# Tuning a helical minibinder against Rpo4

The target was Rpo4, a subunit of archaeal DNA-directed RNA polymerase. The site was a largely helical surface mixing aliphatic, aromatic and charged side chains, and a 64-residue minibinder lay across it with two helices.

Target sequence: MEQVKKSQPISLAEVKEILEKEDAEKMDQIQRWTYDYVTKFAKVEAKAAKKIKQELKKECGLTEEEAVEIVNIMPSSLAELRAFTFGWKKLILAETLEKILNILKGNS

Starting binder: SLALKMLALSNVRQAKSIYTVMKNVIGASGDPEDKKEAADIAPIVEEHSRIEKFLEKVLAEMLQ

Here is the predicted structure of the unmutated complex.
């Protein structure tokens, strides 16, 4: 049984930003794989990702983990967004879901 | 660093989980457009599964 590190998660865009400051010639195999993955799947730039996370936490009451999940995928509909809520173990009002979508649209 | 590598695996697992739920929930709709969306999500789930297995193997070998 292997324990995943319990530090605060960071978004794909933020991981990409960190790796872009690294010397590419010094990247090991996993750093290079990570860079390829985040380059393919990050949906926004790090500055936007950080802003979206803070707005989701402040305006919608989400945790850092919940905000990171959203910003990594950038859902575009209520149907897509509802998939995230299955793991959150709390009730989210439809008004709050719409507010989340508006924050994503305004910062993408 | 090792922390950054563990964060990559955590992000891949998280994304795989969410895309899987999206595919299943949206795909359970009777709406043909939703079924098409779920089918478009399926290859994303498969790609994340392959990436997850690869990262798990590489990290396990590093810890031997």
């Amino acid at each position: 049984m292997e324990q995943v590190k319990k530090s605060q998660p960071i978004s794909l865009a933020e991981v990409k930003e960190i790796l872009e400051k690294e010397d590419a010639e010094k990247m090991d195999q996993i750093q290079r794989w990570t860079y390829d993955y985040v380059t393919k799947f990050a949906k926004v730039e790090a500055k936007a990702a950080k802003k979206i996370k803070q707005e989701l936490k402040k305006e919608c009451g989400l945790t850092e983990e919940e905000a990171v999940e959203i910003v990594n995928i950038m859902p575009s509909s209520l149907a897509e967004l509802r998939a995230f809520t299955f793991g959150w173990k709390k009730l989210i009002l439809a008004e709050t879901l719409e507010k989340i979508l508006n924050i994503l649209k305004g910062n993408s | 660093s090792l922390a950054l590598k563990m964060l990559a695996l955590s992000n891949v697992r998280q994304a795989k989980s969410i895309y899987t739920v999206m595919k299943n929930v949206i795909g359970a709709s009777g709406d043909p457009e939703d079924k098409k969306e779920a089918a478009d999500i399926a290859p994303i789930v498969e790609e994340h599964s392959r990436i997850e297995k690869f990262l798990e193997k590489v990290l396990a070998e590093m810890l031997q």

All structures and all shifts in binding were computed, and none was checked by experiment. Each mutant was built on and compared with the incumbent, the best design up to that point. Edits always refer to the binder.

## 1. S1→T

S1, in the loop at the binder's N-terminus, only grazed target Q31. S1→T was predicted to be binding-neutral, and the starting design stayed. Threonine brushed target D28 and Q31, probably too lightly for an extra methyl to matter.

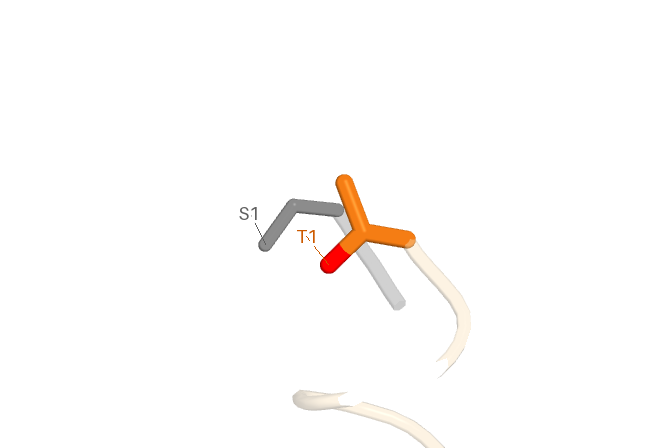
S1→T, with the old side chain gray and the new one orange; target residues, blue in the close-ups, are too distant to appear here. The close-ups each come from a single predicted structure, whose polar contacts are dashed; the text follows the consensus of the predictions, so the two can differ.

## 2. K5→R, I18→E and L59→I

On helix 1, K5 formed a salt bridge with target D28 and leaned on I30, while binder I18 nestled against target E69, I73 and F84. L59, on helix 2, had no consistent partner. The predicted outcome against the incumbent was a loss, and the edits were dropped. The mutant could not be placed reliably. I suspect the carboxylate introduced beside acidic E69 and two hydrophobic residues, though no edit was isolated.

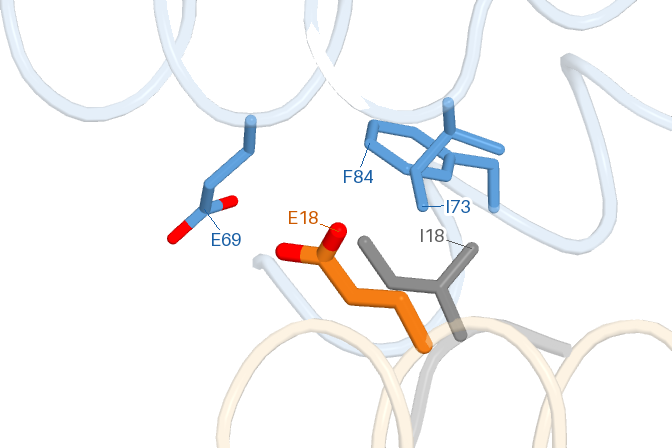
I18→E with target E69, I73 and F84.

## 3. L4→M

L4, early in helix 1, skimmed the target's V15, I18, L19 and Q31. With L4→M, the binder was expected to bind much as before, so leucine stayed. Methionine found no lasting contact, suggesting that this position contributed little in that pose.

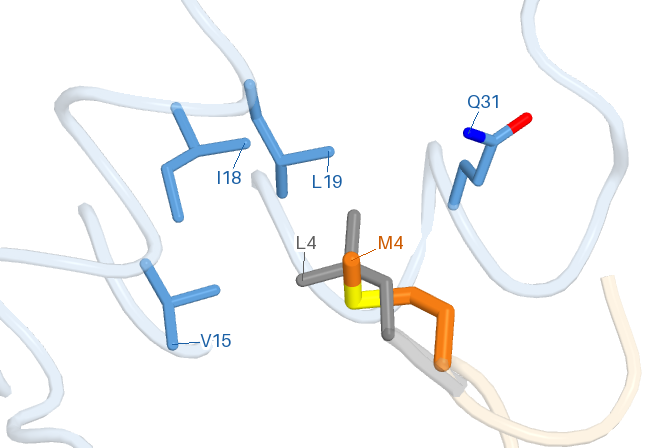
L4→M with target V15, I18, L19 and Q31.

## 4. F54→L

F54, on helix 2, rested against target W33. Modelled in the complex, the mutant seemed no different as a binder and was set aside. Leucine still reached W33, apparently an adequate substitute here, although binder I51 lost touch with that ring.

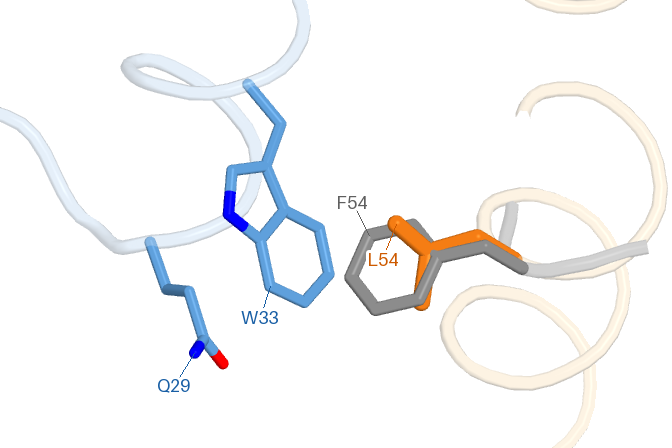
F54→L with target Q29 and W33.

## 5. N11→M

N11, on helix 1, lay against target L12 and hydrogen-bonded to N72 and the backbone of I10. My read of the prediction was a large gain in affinity, and this mutant became the incumbent.

Methionine kept the L12 contact and gave up the hydrogen bonds. Binder L4 settled onto target I30 and Q31, and binder Q14 hydrogen-bonded to target E69, while the binder's K5 and V58 parted from target D28 and I30, respectively. A flexible nonpolar chain probably suited this spot better than an amide, whose hydrogen bonds must repay the cost of shedding water.

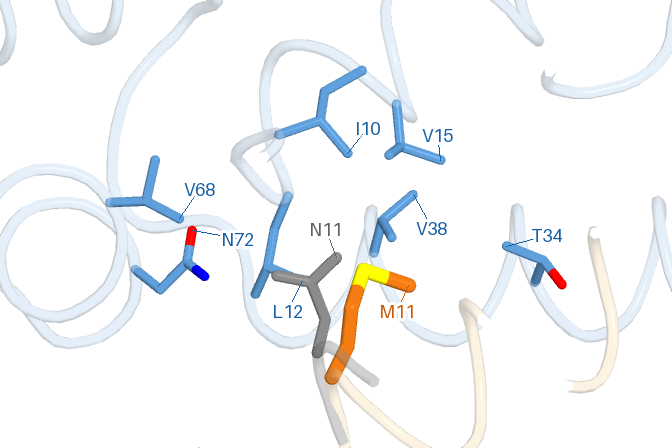
N11→M with target I10, L12, V15, T34, V38, V68 and N72.

## 6. F54→L alongside M11

In the new incumbent, F54 still lay against target W33. This time F54→L was a predicted loss for binding, and phenylalanine stayed. Leucine again touched W33, so the contacts did not explain the difference. Tolerance of the edit apparently depended on the rest of the interface.

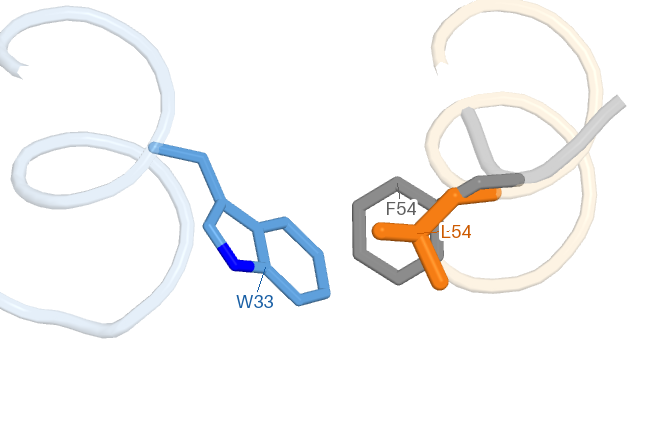
F54→L with target W33.

## 7. L4→R, V21→G and H48→M

On helix 1, L4 contacted target I30 and Q31, and V21 met target A83 and F86. H48, on helix 2, sat against target Y37 and F41, hydrogen-bonding to the tyrosine. Relative to the incumbent, the computed outcome was a heavy loss, and nothing was kept. No dependable pose emerged. A charge near I30, a helix-loosening glycine or the removal of histidine could each have contributed.

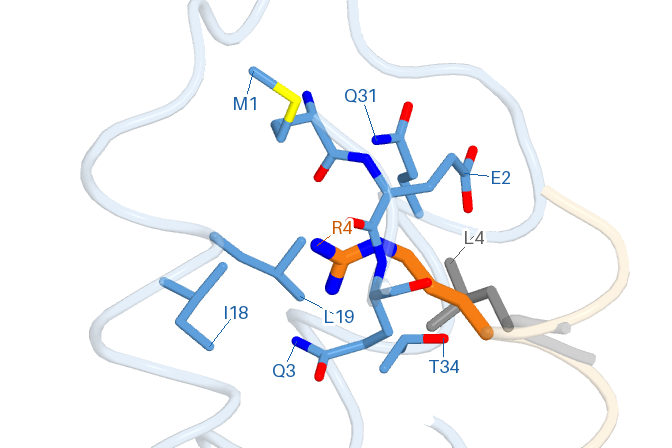
L4→R, overlaid on the earlier design's pose, with target residues including I18, L19, Q31 and T34.

## 8. H48→N

Here H48 alone was edited, at its contact with target Y37 and F41. With H48→N, the binder was predicted to bind far less avidly, so histidine remained. Asparagine preserved the hydrogen bond to Y37 but no longer lay against either ring. The polar link alone was apparently insufficient.

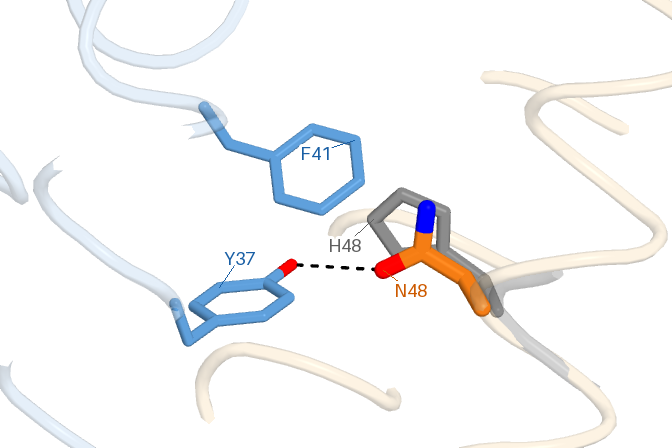
H48→N with target Y37 and F41.

## 9. A8→F

In the incumbent, A8 on helix 1 scarcely reached target W33 and T34. The modelled mutant seemed a much stronger binder and took over as incumbent. Phenylalanine spread across target I30, W33, T34 and Y37, and binder V58 picked up W33 too. The ring probably filled a hydrophobic hollow that alanine had left open.

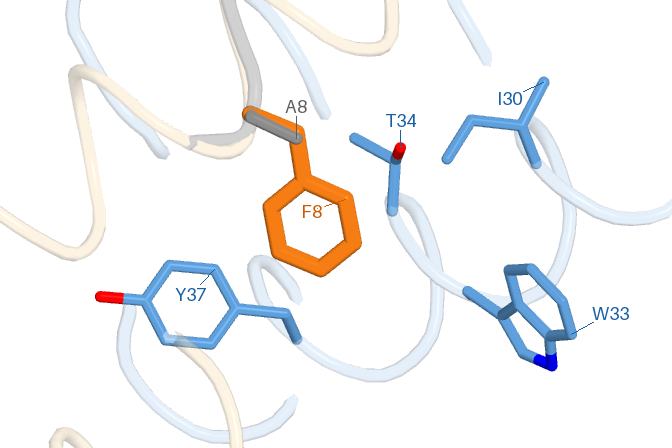
A8→F with target I30, W33, T34 and Y37.

## 10. H48→M

H48 still combined its hydrogen bond to target Y37 with close contact to Y37 and F41. I read the prediction as a large loss in affinity, and the edit was discarded. Methionine touched both rings but lacked the hydrogen bond, the converse of asparagine. Together, these mutants suggested that the position needed both interactions.

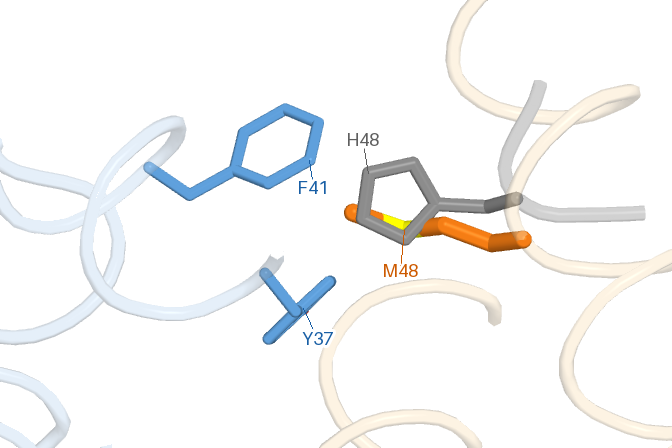
H48→M with target Y37 and F41.

## 11. Y19→Q

Y19, on helix 1, hydrogen-bonded to target K43 and covered I73. Y19→Q was a severe loss for predicted binding, so tyrosine stayed. The mutant's placement was uncertain. Glutamine can form hydrogen bonds, but presumably lacked the ring's reach and nonpolar face.

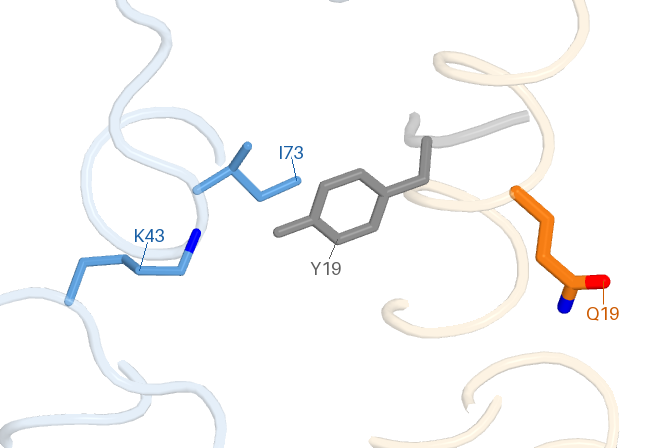
Y19→Q, overlaid on the earlier design's pose, with target K43 and I73.

## 12. E37→R, I44→V and E47→D

Along helix 2, E37 sat near the similarly charged target E80, I44 grazed target F41, and E47 lay against F41 while forming a salt bridge with target K40. Against the incumbent, the predicted outcome was a wash, and the edits were left behind.

R37 paired with E80, and the shorter D47 held K40 but lost F41, which V44 still grazed. Binder M22, I26 and V58 also shed contacts. These losses may have offset the improved charge pairing.

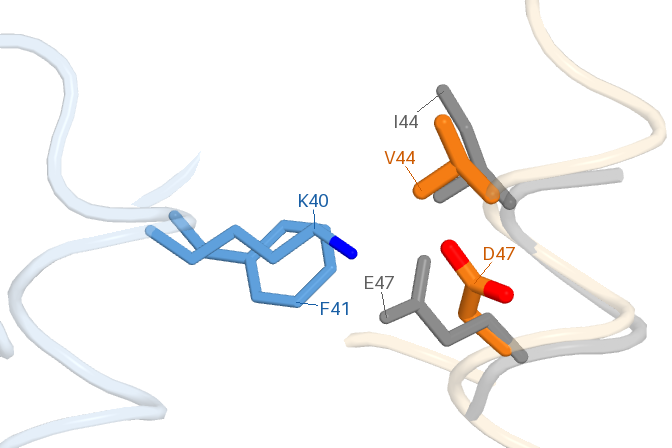
E47→D and I44→V with target K40 and F41.

## 13. F8→V, V12→W and A15→Y

On helix 1, F8 spanned target I30, W33, T34 and Y37. Binder V12 also met Y37, and A15 lightly touched target Y37 and I73. With these edits, the binder was expected to bind much less avidly, and the incumbent stood. No trustworthy arrangement was found. Shrinking F8 may have reopened the hollow, while the new aromatics may have crowded Y37.

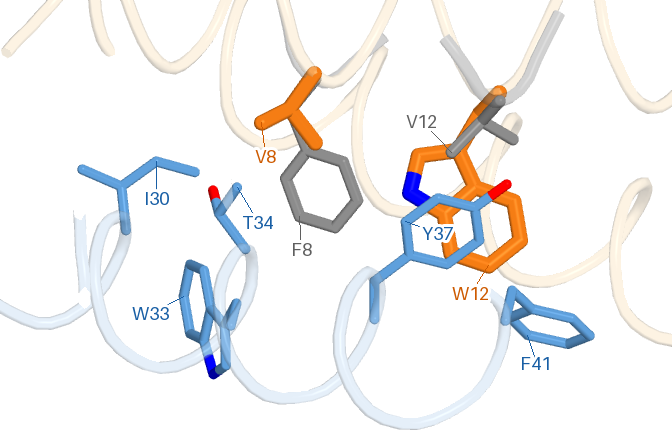
F8→V and V12→W, overlaid on the earlier design's pose, with target I30, W33, T34, Y37 and F41.

## 14. E37→T

Binder E37 still faced the negative charge of target E80. In the modelled complex, the mutant seemed neither stronger nor weaker, and it was not adopted. Threonine rested against E80, so removing the repulsion was apparently worth little alone.

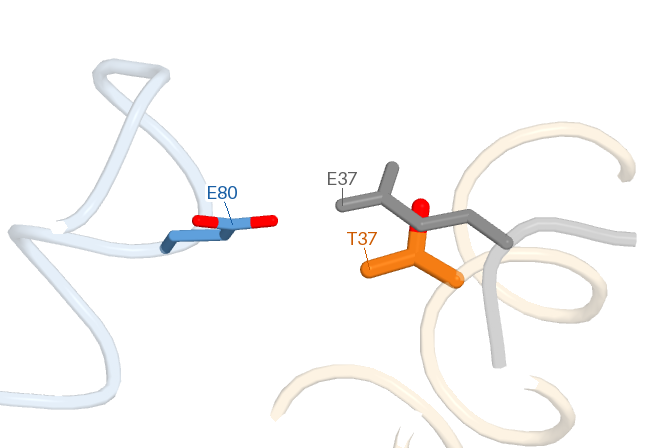
E37→T with target E80.

## 15. L4→Q, F8→Q and H48→L

L4 lay against target I30 and Q31, F8 occupied the patch around target W33, and H48 engaged target Y37 and F41. My read of the calculation was a steep fall in affinity, and the incumbent held. The pose was unresolved. Polar amides likely suited the hydrophobic patch poorly, and leucine could not supply histidine's hydrogen bond, but these effects could not be separated.

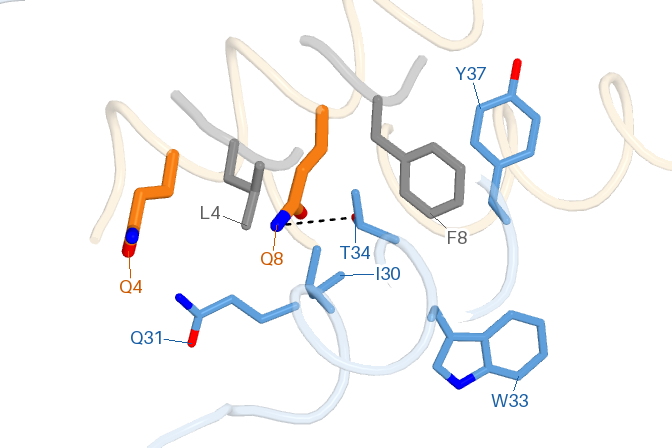
F8→Q and L4→Q with target I30, Q31, W33, T34 and Y37.

## 16. K5→L, I26→L and E37→T

Near opposite ends of helix 1, K5 touched target I30, and I26 met target A79 and E80. Binder E37 remained close to E80. The combination was a predicted gain for binding and became the incumbent.

L5 kept I30, L26 contacted target A79 and A83, and T37 rested on E80. Binder V25 and M62 gained A83 and I30, respectively, as V21 and F8 released them. Leucine may have suited I30 better than a lysine that had lost its salt bridge. Since E37→T alone had been neutral, the leucine edits probably mattered, but neither could be singled out.

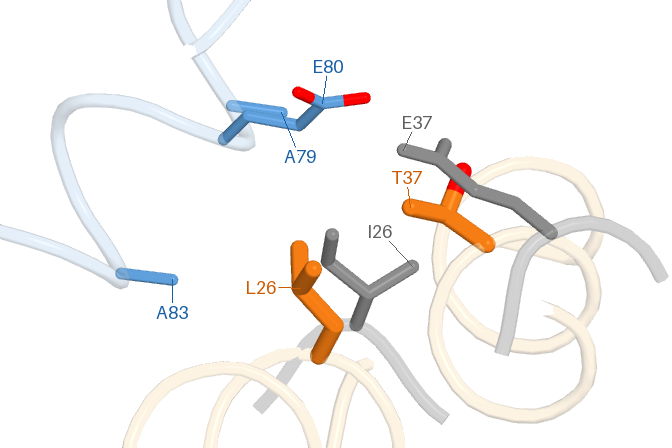
I26→L and E37→T with target A79, E80 and A83.

## 17. D34→V

D34, on helix 2, made only glancing contact with target A79. With D34→V, the binder was predicted to bind about as before, and aspartate stayed. Valine was just as peripheral, which probably explained the indifference, although binder L26 gained contact with target E80.

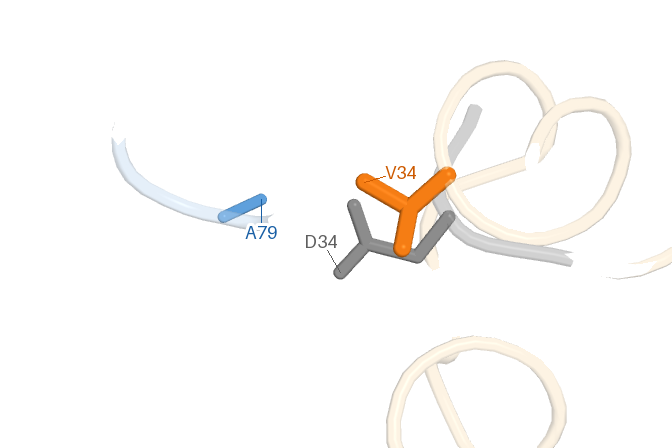
D34→V with target A79.

## 18. V21→R

V21, on helix 1, leaned on target F86. Predicted binding was essentially unchanged, so the incumbent remained. Arginine ran along target F86 and G87 and hydrogen-bonded to the backbone of F84. The cost of ordering and desolvating a long charged chain may have cancelled those additions.

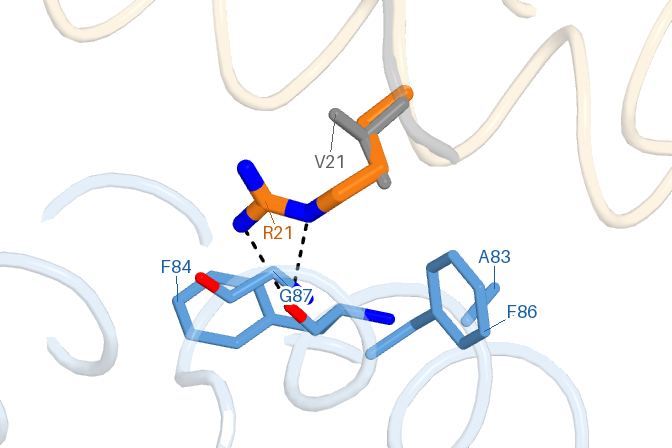
V21→R with target A83, F84, F86 and G87.

## The resulting design

The best design overall was mutant 16, carrying K5→L, A8→F, N11→M, I26→L and E37→T. It was predicted to bind far better than the start, with a confidently modelled interface.

Final binder: SLALLMLFLSMVRQAKSIYTVMKNVLGASGDPEDKKTAADIAPIVEEHSRIEKFLEKVLAEMLQ

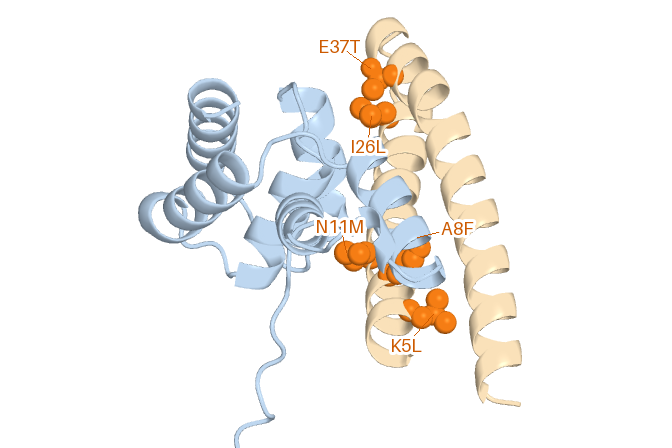
The final complex, with the target pale blue, the binder pale orange and side chains that differ from the start as orange spheres.

## What Rpo4 wants from a binder

The predictions favored hydrophobic bulk at particular places on helix 1: an aromatic ring at position 8 against target W33, T34 and Y37, and methionine at 11 against target L12 and V15. They also favored rings that could hydrogen-bond, with binder Y19 serving target K43 and I73, and binder H48 serving target Y37 and F41.

Around these, the binder's nonpolar I18, M22 and V25 covered the surface formed by target I73, A83, F84 and F86. Phenylalanine at 54 was preferred to leucine once M11 was present. Leucines at 5 and 26 with threonine at 37 were favored as a set.

The predictions argued against trading away the rings of Y19 or H48. Less directly, they argued against an acid at binder position 18, a small or polar residue at 8, and bulky aromatics at 12 and 15. Peripheral edits brought no predicted benefit, and an added salt bridge or hydrogen bond did not guarantee one.